Design review of an antibody Fv against FlbT

An arginine on a helix of the target, the putative flagellum biosynthesis repressor FlbT from Alphaproteobacteria, met two acidic side chains and a tyrosine of the starting Fv. All structures and outcomes here were computed, not measured.

Target: MPLKLTLRRNEKILIGNAVLQNGDAKSEFVVLNHVPVLREKDMMTEEQADTVAKKIYYTILNMYVSPEQERSFHNFYFLLLKQMLVMPLGDEGLDLMMETSEHIIAGDHYKALKSCKKLIDYEAEVLSHGE

Starting Fv: VH: DVQLQESGPSLVKPSQTLSLTCSVTGDSVSNRISSWIRKFPGNRLEYMGYVFSAIFPAYNPSLKSRISITRDTSKNQYYLDLNSVTTEDTATYYCANGASLYWGQGTLVTVSA VL: DIVLTQSPATLSVTPGNSVSLSCRASQSIGDSLHWYQQKSHESPRLLIKYADELESGIPSRFRGRGRGTRFRLSINSVETEDFGMYFCQQSATLHPTFGGGTKLEIK

Modelled complex:
Amino acid sequence: MPLKLTLRRNEKILIGNAVLQNGDAKSEFVVLNHVPVLREKDMMTEEQADTVAKKIYYTILNMYVSPEQERSFHNFYFLLLKQMLVMPLGDEGLDLMMETSEHIIAGDHYKALKSCKKLIDYEAEVLSHGE
Amino acid sequence: DVQLQESGPSLVKPSQTLSLTCSVTGDSVSNRISSWIRKFPGNRLEYMGYVFSAIFPAYNPSLKSRISITRDTSKNQYYLDLNSVTTEDTATYYCANGASLYWGQGTLVTVSA
Amino acid sequence: DIVLTQSPATLSVTPGNSVSLSCRASQSIGDSLHWYQQKSHESPRLLIKYADELESGIPSRFRGRGRGTRFRLSINSVETEDFGMYFCQQSATLHPTFGGGTKLEIK
Repeated sequence: MPLKLTLRRNEKILIGNAVLQNGDAKSEFVVLNHVPVLREKDMMTEEQADTVAKKIYYTILNMYVSPEQERSFHNFYFLLLKQMLVMPLGDEGLDLMMETSEHIIAGDHYKALKSCKKLIDYEAEVLSHGE
Repeated sequence: DVQLQESGPSLVKPSQTLSLTCSVTGDSVSNRISSWIRKFPGNRLEYMGYVFSAIFPAYNPSLKSRISITRDTSKNQYYLDLNSVTTEDTATYYCANGASLYWGQGTLVTVSA
Repeated sequence: DIVLTQSPATLSVTPGNSVSLSCRASQSIGDSLHWYQQKSHESPRLLIKYADELESGIPSRFRGRGRGTRFRLSINSVETEDFGMYFCQQSATLHPTFGGGTKLEIK
């Protein structure tokens, strides 16, 4: 499906296996084929992945951009999920983990990333209240 | 038929940067994981790190402050830079591609004053 | 990081006999364990991927098994070309690691 993109000035974006940086002006274009697309705000470095939910997100990013390693990253995902399942996140946390897993099993890593962002937000909320 | 060949110096002085090149033929370097692995005297292997198509490298935590792995797709090559070497970095260095399916022949690098 | 402990460090065997090499992980790695052979003056060679999947072109006398933290590589009827080093490697995390190796030598 074609994807219409609007980039702000100097915005970075991953398309396929290339990282692009927009110039000094707003740009519009359409991606005509199915490739990974990741906006700068959705990127995460290994150093930034400092909670279990963020490590899960980072793992899904690697599945999304690196199909050669997908099987190993599935194994890593389930190891991290096991760690998260022993946390006291309640039913909402379990539902978000189930939703994320369903998207990964279906091969929809973009939707898995979106649901995992909700999981990150929920984790942060629970941890701040459990203090 | 994928082939990998390491090239670079065989002798490096302590505190210098070790720079190695892996030349790839038979496939594009952008299609596969590009890895560096080293073997110490005494037959111990260490996975140094890798880079995969288009995005972030993954480095061995013990090397993370000193290591850089980069690629040049126009030359179909990838590179190892290891900063601030000591005699403990003396090893045979291998490049490997495609989840370690294809290996270079290895190059011995000695770090000695 | 995940530590892989291989045992024994050295295994002496007469050709024609069978052997089994051990690899233990410090935490569960599922099936993300791979076996390599390295003969003298050669590059490592992948034998088994994902614990039990024989790589194309590897003789069927090699067999892998295990899951979780305990893995084994078996060689049925060792041949003279099988002598050398054997390494396990995990890919269950973003930072792959190798075991310390087992040297297979002639008795």

That arginine was target Arg71, and its partners were light-chain Asp31, Glu53 and Tyr50. Numbering is sequential along each chain and follows no antibody scheme. Each variant was compared with the working design, the best up to that point.

Variant 1. With heavy-chain p.Ile55Pro, predicted affinity sank far below the working design's. Ile55, in CDR-H2, had packed against target Leu14, but the variant could not be placed reliably. Proline shortens the side chain and constrains the backbone, either of which may have mattered.

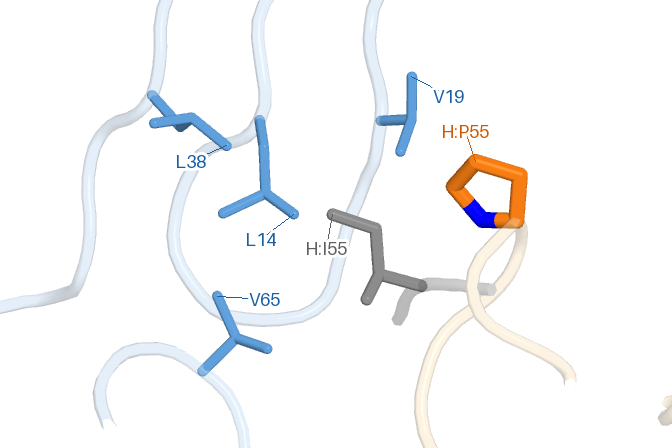
Heavy-chain p.Ile55Pro overlaid on the earlier pose near target Leu14 and Val19, with the old side chain gray, the new orange and target residues blue. Dashes in these pictures mark polar contacts in a single prediction; some don't hold up in repeat predictions, and the text doesn't count them.

Variant 2. After heavy-chain p.Phe52Leu + p.Ser53Ile + light-chain p.Ala92Phe, the modelled interface was much less stable. Phe52 had rested on target Val65 and Ser66, while the other two made only glancing contacts. No dependable pose emerged, and the three effects could not be separated.

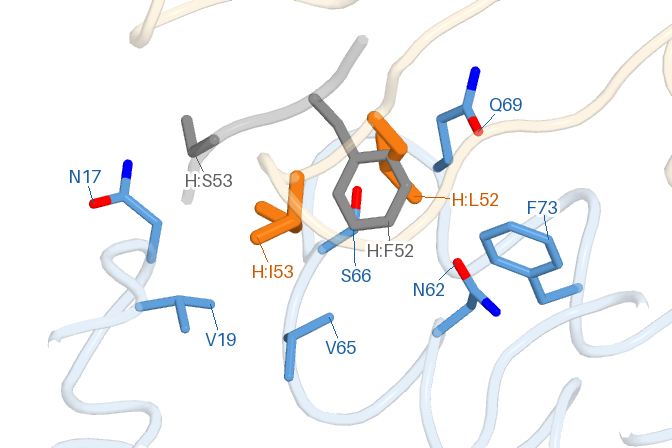
Heavy-chain p.Phe52Leu + p.Ser53Ile near target Asn17, Val65 and Ser66.

Variant 3. Heavy-chain p.Ile33Ala left predicted engagement about level. Ile33, in CDR-H1, had packed on target Glu68 and Gln69 and made a backbone hydrogen bond to Glu68. Alanine merely brushed both, a loss that did not show in the outcome.

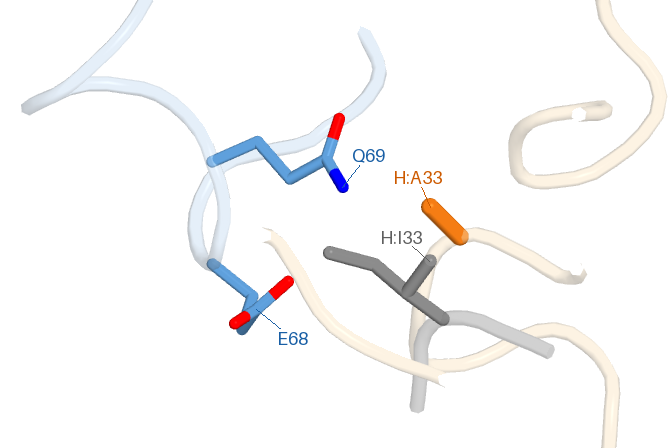
Heavy-chain p.Ile33Ala beside target Glu68 and Gln69.

Variant 4. Heavy-chain p.Gly98Tyr + light-chain p.Tyr50Glu + p.Ser91Glu was predicted to be highly detrimental. Gly98 had lain near target Glu68, Tyr50 had packed on target Arg71, and both Tyr50 and Ser91 had hydrogen-bonded to target Ser72. The pose became uncertain, possibly through crowding or buried charge.

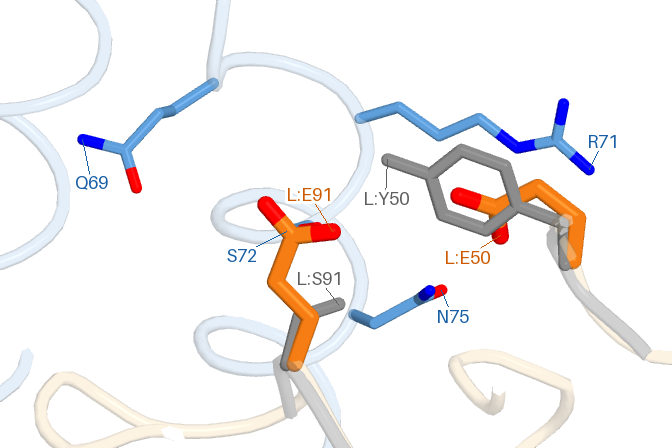
Light-chain p.Tyr50Glu + p.Ser91Glu overlaid on the earlier pose near target Arg71 and Ser72.

Variant 5. The computed binding call for heavy-chain p.Arg32Asn was a large loss. Arg32 had only grazed target Glu68, yet the variant had no trustworthy pose. Attraction between opposite charges may have mattered more than that light contact suggested.

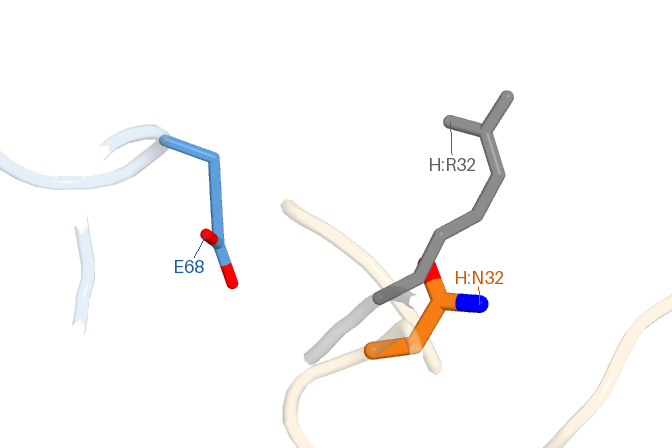
Heavy-chain p.Arg32Asn near target Glu68.

Variant 6. Heavy-chain p.Arg32Gln + p.Tyr50Phe + light-chain p.Ser32Thr sharply impaired predicted binding. Heavy-chain Tyr50 had brushed target Gln69 and Phe73, and light-chain Ser32 had hydrogen-bonded to target Asn75. The model found no firm placement. Removing the Arg32 charge again was a plausible cause, though not isolated here.

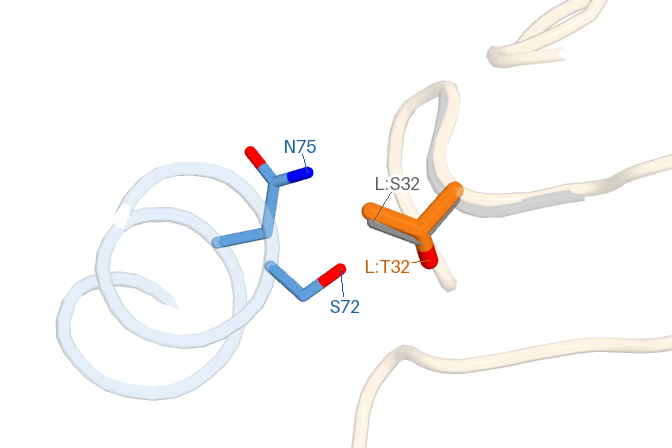
Light-chain p.Ser32Thr overlaid on the earlier pose near target Ser72 and Asn75.

Variant 7. With light-chain p.Leu94Thr, predicted affinity fell below the working design's. Leu94, in CDR-L3, had packed against target Tyr58, Phe73 and Phe76. Threonine lost Phe76 but hydrogen-bonded to target Glu46, while heavy-chain Tyr50 gained a bond to target Gln69. These bonds apparently could not replace a larger hydrophobic side chain among the rings.

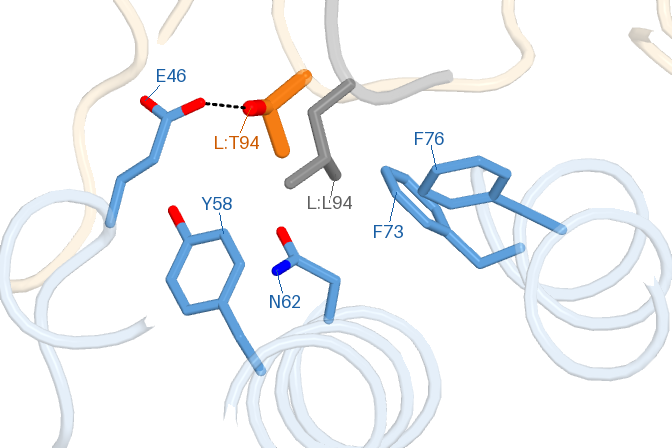
Light-chain p.Leu94Thr among target Glu46, Tyr58, Phe73 and Phe76.

Variant 8. After heavy-chain p.Phe52Leu alone, the modelled interface was far less stable. No reliable pose remained. Leucine is also hydrophobic, so the ring's size or flat shape probably mattered against target Val65 and Ser66. This mutation could have accounted for variant 2.

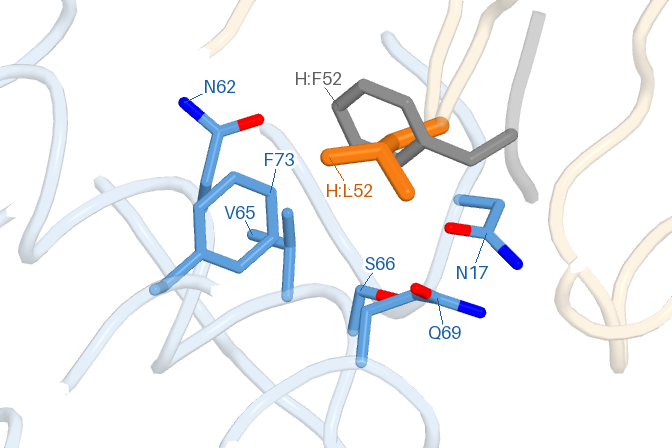
Heavy-chain p.Phe52Leu near target Val65 and Ser66.

Variant 9. Heavy-chain p.Phe52Leu + p.Ser53Gly + p.Ile55Val greatly reduced predicted engagement. All three side chains shrank in the loop facing target Leu14, Val65 and Ser66, and the pose was unresolved. The other two mutations did not offset leucine at 52.

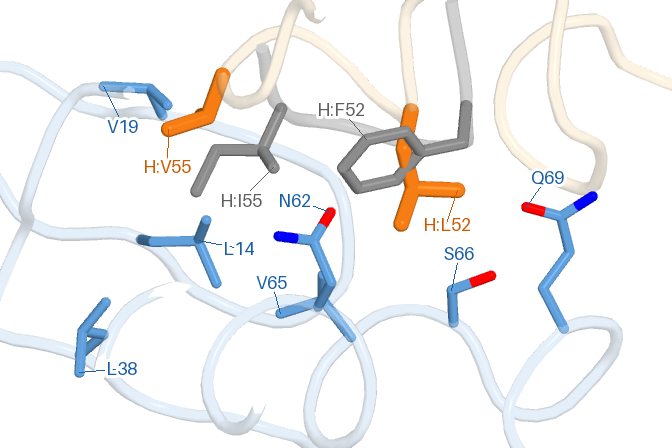
Heavy-chain p.Phe52Leu + p.Ile55Val near target Leu14, Val65 and Ser66.

Variant 10. Heavy-chain p.Ile33Val + p.Ser53Tyr + p.Ala54Tyr was expected to harm binding severely. Ser53 and Ala54 had skimmed target Asn17, and the variant had no credible placement. Since position 33 tolerated alanine, crowding by the tyrosines seemed the likelier explanation.

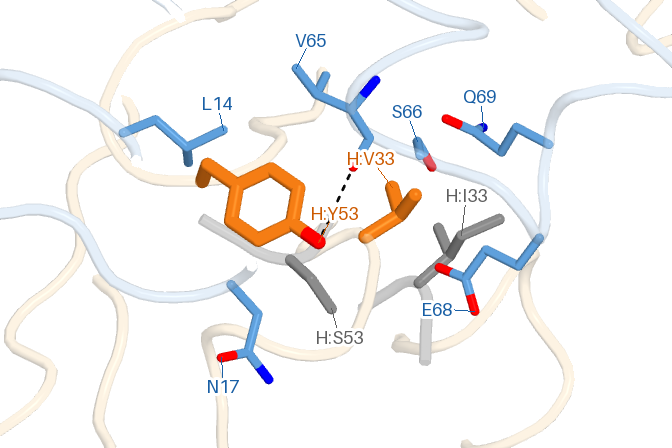
Heavy-chain p.Ile33Val + p.Ser53Tyr near target Asn17, Glu68 and Gln69.

Variant 11. The computed call for heavy-chain p.Ala54Leu + light-chain p.Ile29Val + p.Gly30Leu was essentially no change. Leu54, like alanine, only grazed target Val19, and position 29 still made no steady contact. Leu30 reached target Asn75, which glycine had not, without net benefit.

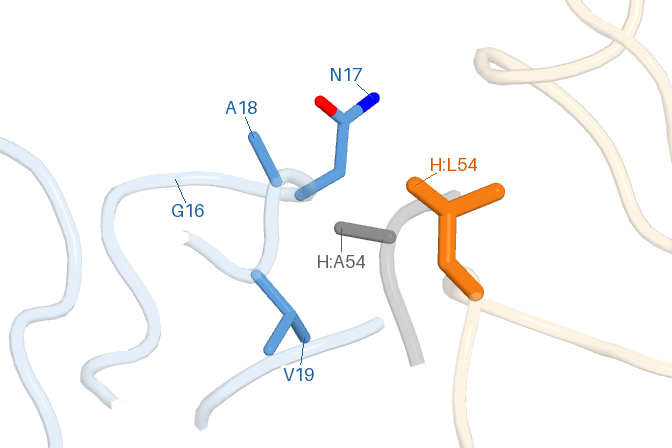
Heavy-chain p.Ala54Leu near target Asn17 and Val19.

Variant 12. Heavy-chain p.Ile33Leu improved predicted binding and became the working design. Leucine kept the backbone bond to target Glu68 and the packing on Gln69, though not the packing on Glu68. Heavy-chain Phe56 gained contact with target Leu38. Moving the side-chain branch outward may have let the heavy-chain loops settle differently.

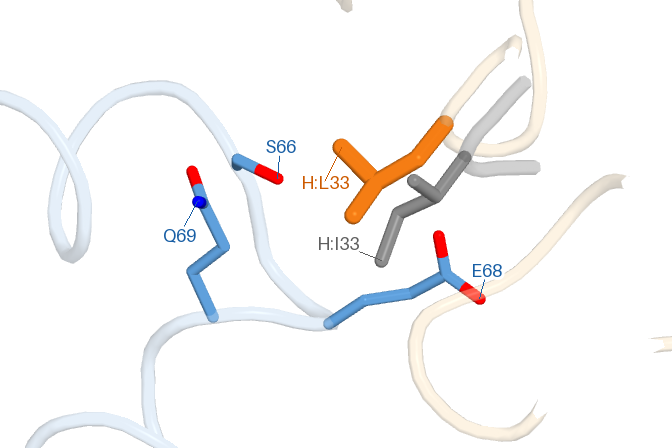
Heavy-chain p.Ile33Leu beside target Ser66, Glu68 and Gln69.

Variant 13. With heavy-chain p.Ser30Thr + p.Ile55Pro + light-chain p.Ile29Val, predicted affinity dropped far below the new working design's. Ser30 had hydrogen-bonded to target Asn17, Ile55 had covered target Leu14, Val19 and Met43, and light-chain Ile29 had brushed target Asn75. The pose was indeterminate, as with the same proline in variant 1.

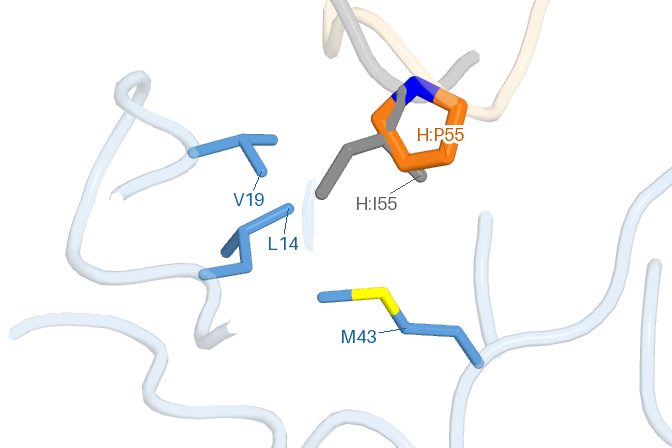
Heavy-chain p.Ile55Pro near target Leu14, Val19 and Met43.

Variant 14. After heavy-chain p.Ser53Thr + light-chain p.Gly30Asn + p.Ser32Gly, the modelled interface was about as stable as before. Thr53 and Asn30 turned glancing contacts into packing on target Leu14 and Asn75, respectively. Gly32 lost serine's hydrogen bond to the target Ser72 backbone, so gains and losses may have cancelled.

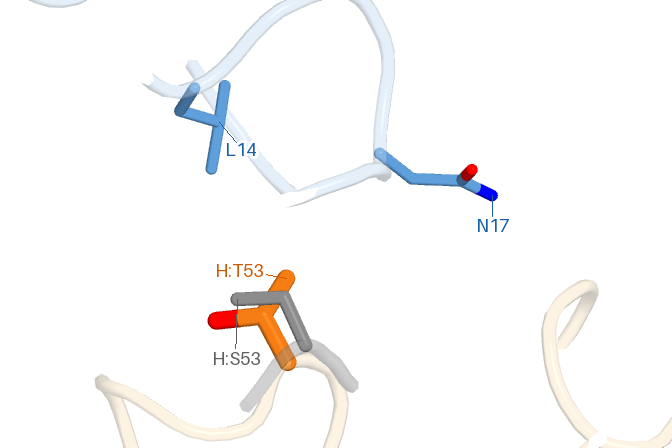
Heavy-chain p.Ser53Thr near target Leu14 and Asn17.

Variant 15. Heavy-chain p.Val29Ile + light-chain p.Gly30Leu + p.Ala92Val raised predicted engagement and was carried forward. Where small residues had made little contact, Leu30 packed on target Asn75, Phe78 and Leu79, and Val92 on target Asn75 and Phe76. Heavy-chain position 29 still had no steady contact. Heavy-chain Leu33 and Phe52 gained target Pro67, and Leu33 regained packing on target Glu68, although heavy-chain Ala99 lost its backbone bond there. Covering the hydrophobic helix face plausibly helped, but no mutation was isolated, and Leu30 had also appeared in the neutral variant 11.

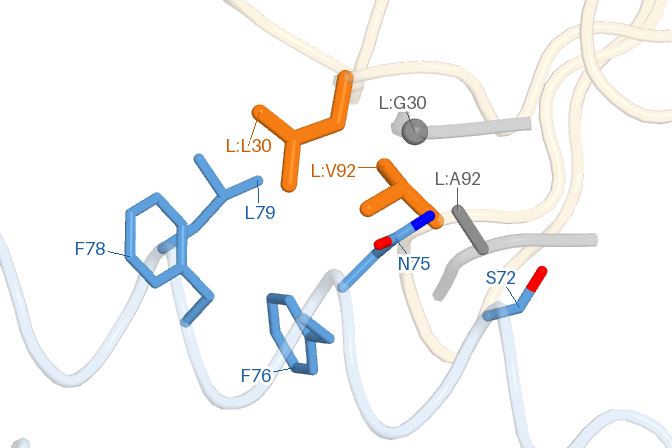
Light-chain p.Ala92Val + p.Gly30Leu against target Asn75, Phe76, Phe78 and Leu79.

Variant 16. Light-chain p.Pro96Tyr was predicted to be strongly detrimental. Pro96 had made no steady target contact, and tyrosine only brushed target Gln69. Heavy-chain Leu33 and Phe52 lost target Pro67, and light-chain Ser32 lost its bond to target Ser72. These scattered losses suggested that proline supported the shape of CDR-L3 or the pairing of the chains.

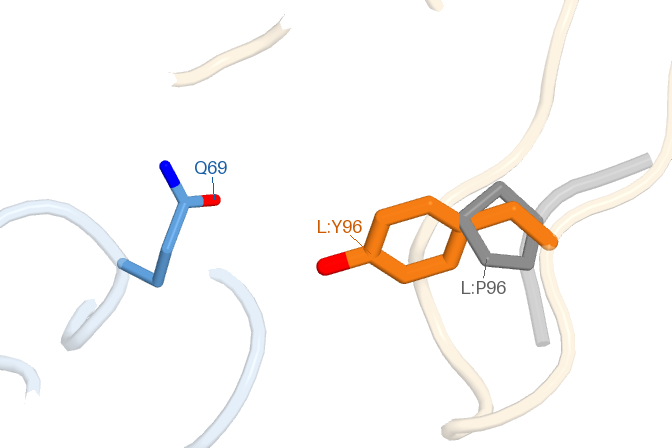
Light-chain p.Pro96Tyr near target Gln69.

Variant 17. The computed call for heavy-chain p.Phe52Arg + p.Ile55Pro + light-chain p.Pro96Tyr was a loss. Arg52 gave up the ring's packing on target Val65, Ser66 and Pro67, and Pro55 kept only target Val19. Tyr96 hydrogen-bonded to target Gln69, but heavy-chain Leu33 and Phe56 shed contacts. The contacts did not explain why this loss was milder than with tyrosine alone.

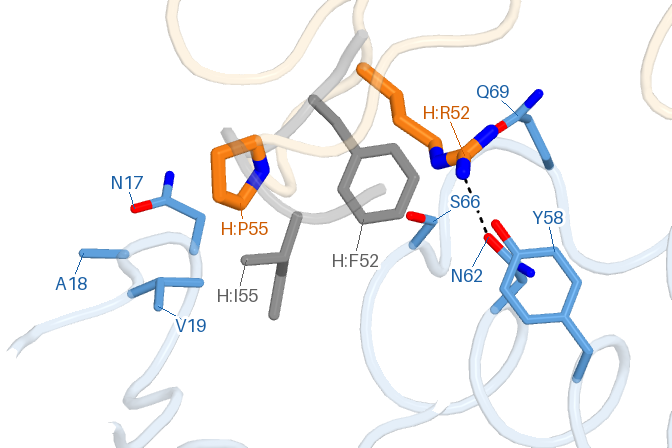
Heavy-chain p.Phe52Arg + p.Ile55Pro near target Val19, Asn62, Ser66 and Gln69.

The best design was variant 15, carrying heavy-chain p.Val29Ile + p.Ile33Leu + light-chain p.Gly30Leu + p.Ala92Val. Its predicted binding was far better than the starting Fv's, with moderate confidence in the modelled interface.

Final Fv: VH: DVQLQESGPSLVKPSQTLSLTCSVTGDSISNRLSSWIRKFPGNRLEYMGYVFSAIFPAYNPSLKSRISITRDTSKNQYYLDLNSVTTEDTATYYCANGASLYWGQGTLVTVSA VL: DIVLTQSPATLSVTPGNSVSLSCRASQSILDSLHWYQQKSHESPRLLIKYADELESGIPSRFRGRGRGTRFRLSINSVETEDFGMYFCQQSVTLHPTFGGGTKLEIK

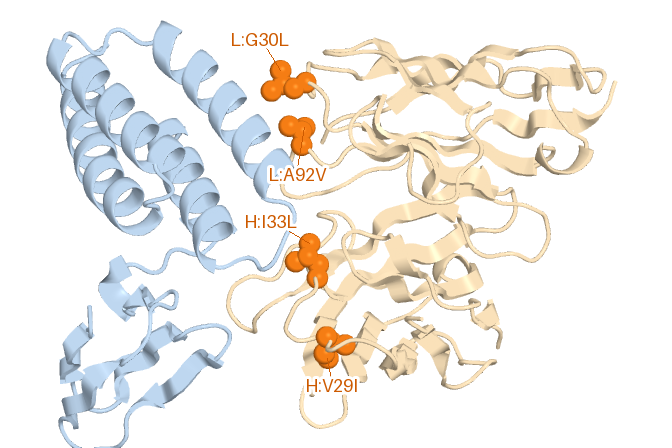
The final complex, with the target pale blue, the Fv pale orange and mutated side chains as orange spheres.

On the heavy chain, the predictions favored aromatic Phe52 against target Val65 to Pro67, Ile55 over target Leu14, Val19 and Met43, and Leu33 along target Pro67 to Gln69. They also favored the positive Arg32, which formed a salt bridge with target Glu68 in the final model.

On the light chain, they favored hydrophobic Leu94 among target Tyr58, Phe73 and Phe76, with Pro96 retained nearby. Leu30 and Val92 covered target Asn75 to Leu79, though their support came only from a combined variant. Light-chain Asp31 and Glu53 paired with target Arg71, and heavy-chain Phe56 packed broadly, but none of these was varied.

The predictions argued against replacing the ring at heavy-chain 52, neutralizing heavy-chain 32, placing proline at heavy-chain 55 or tyrosine at light-chain 96, and trading hydrophobic packing for a hydrogen bond at light-chain 94.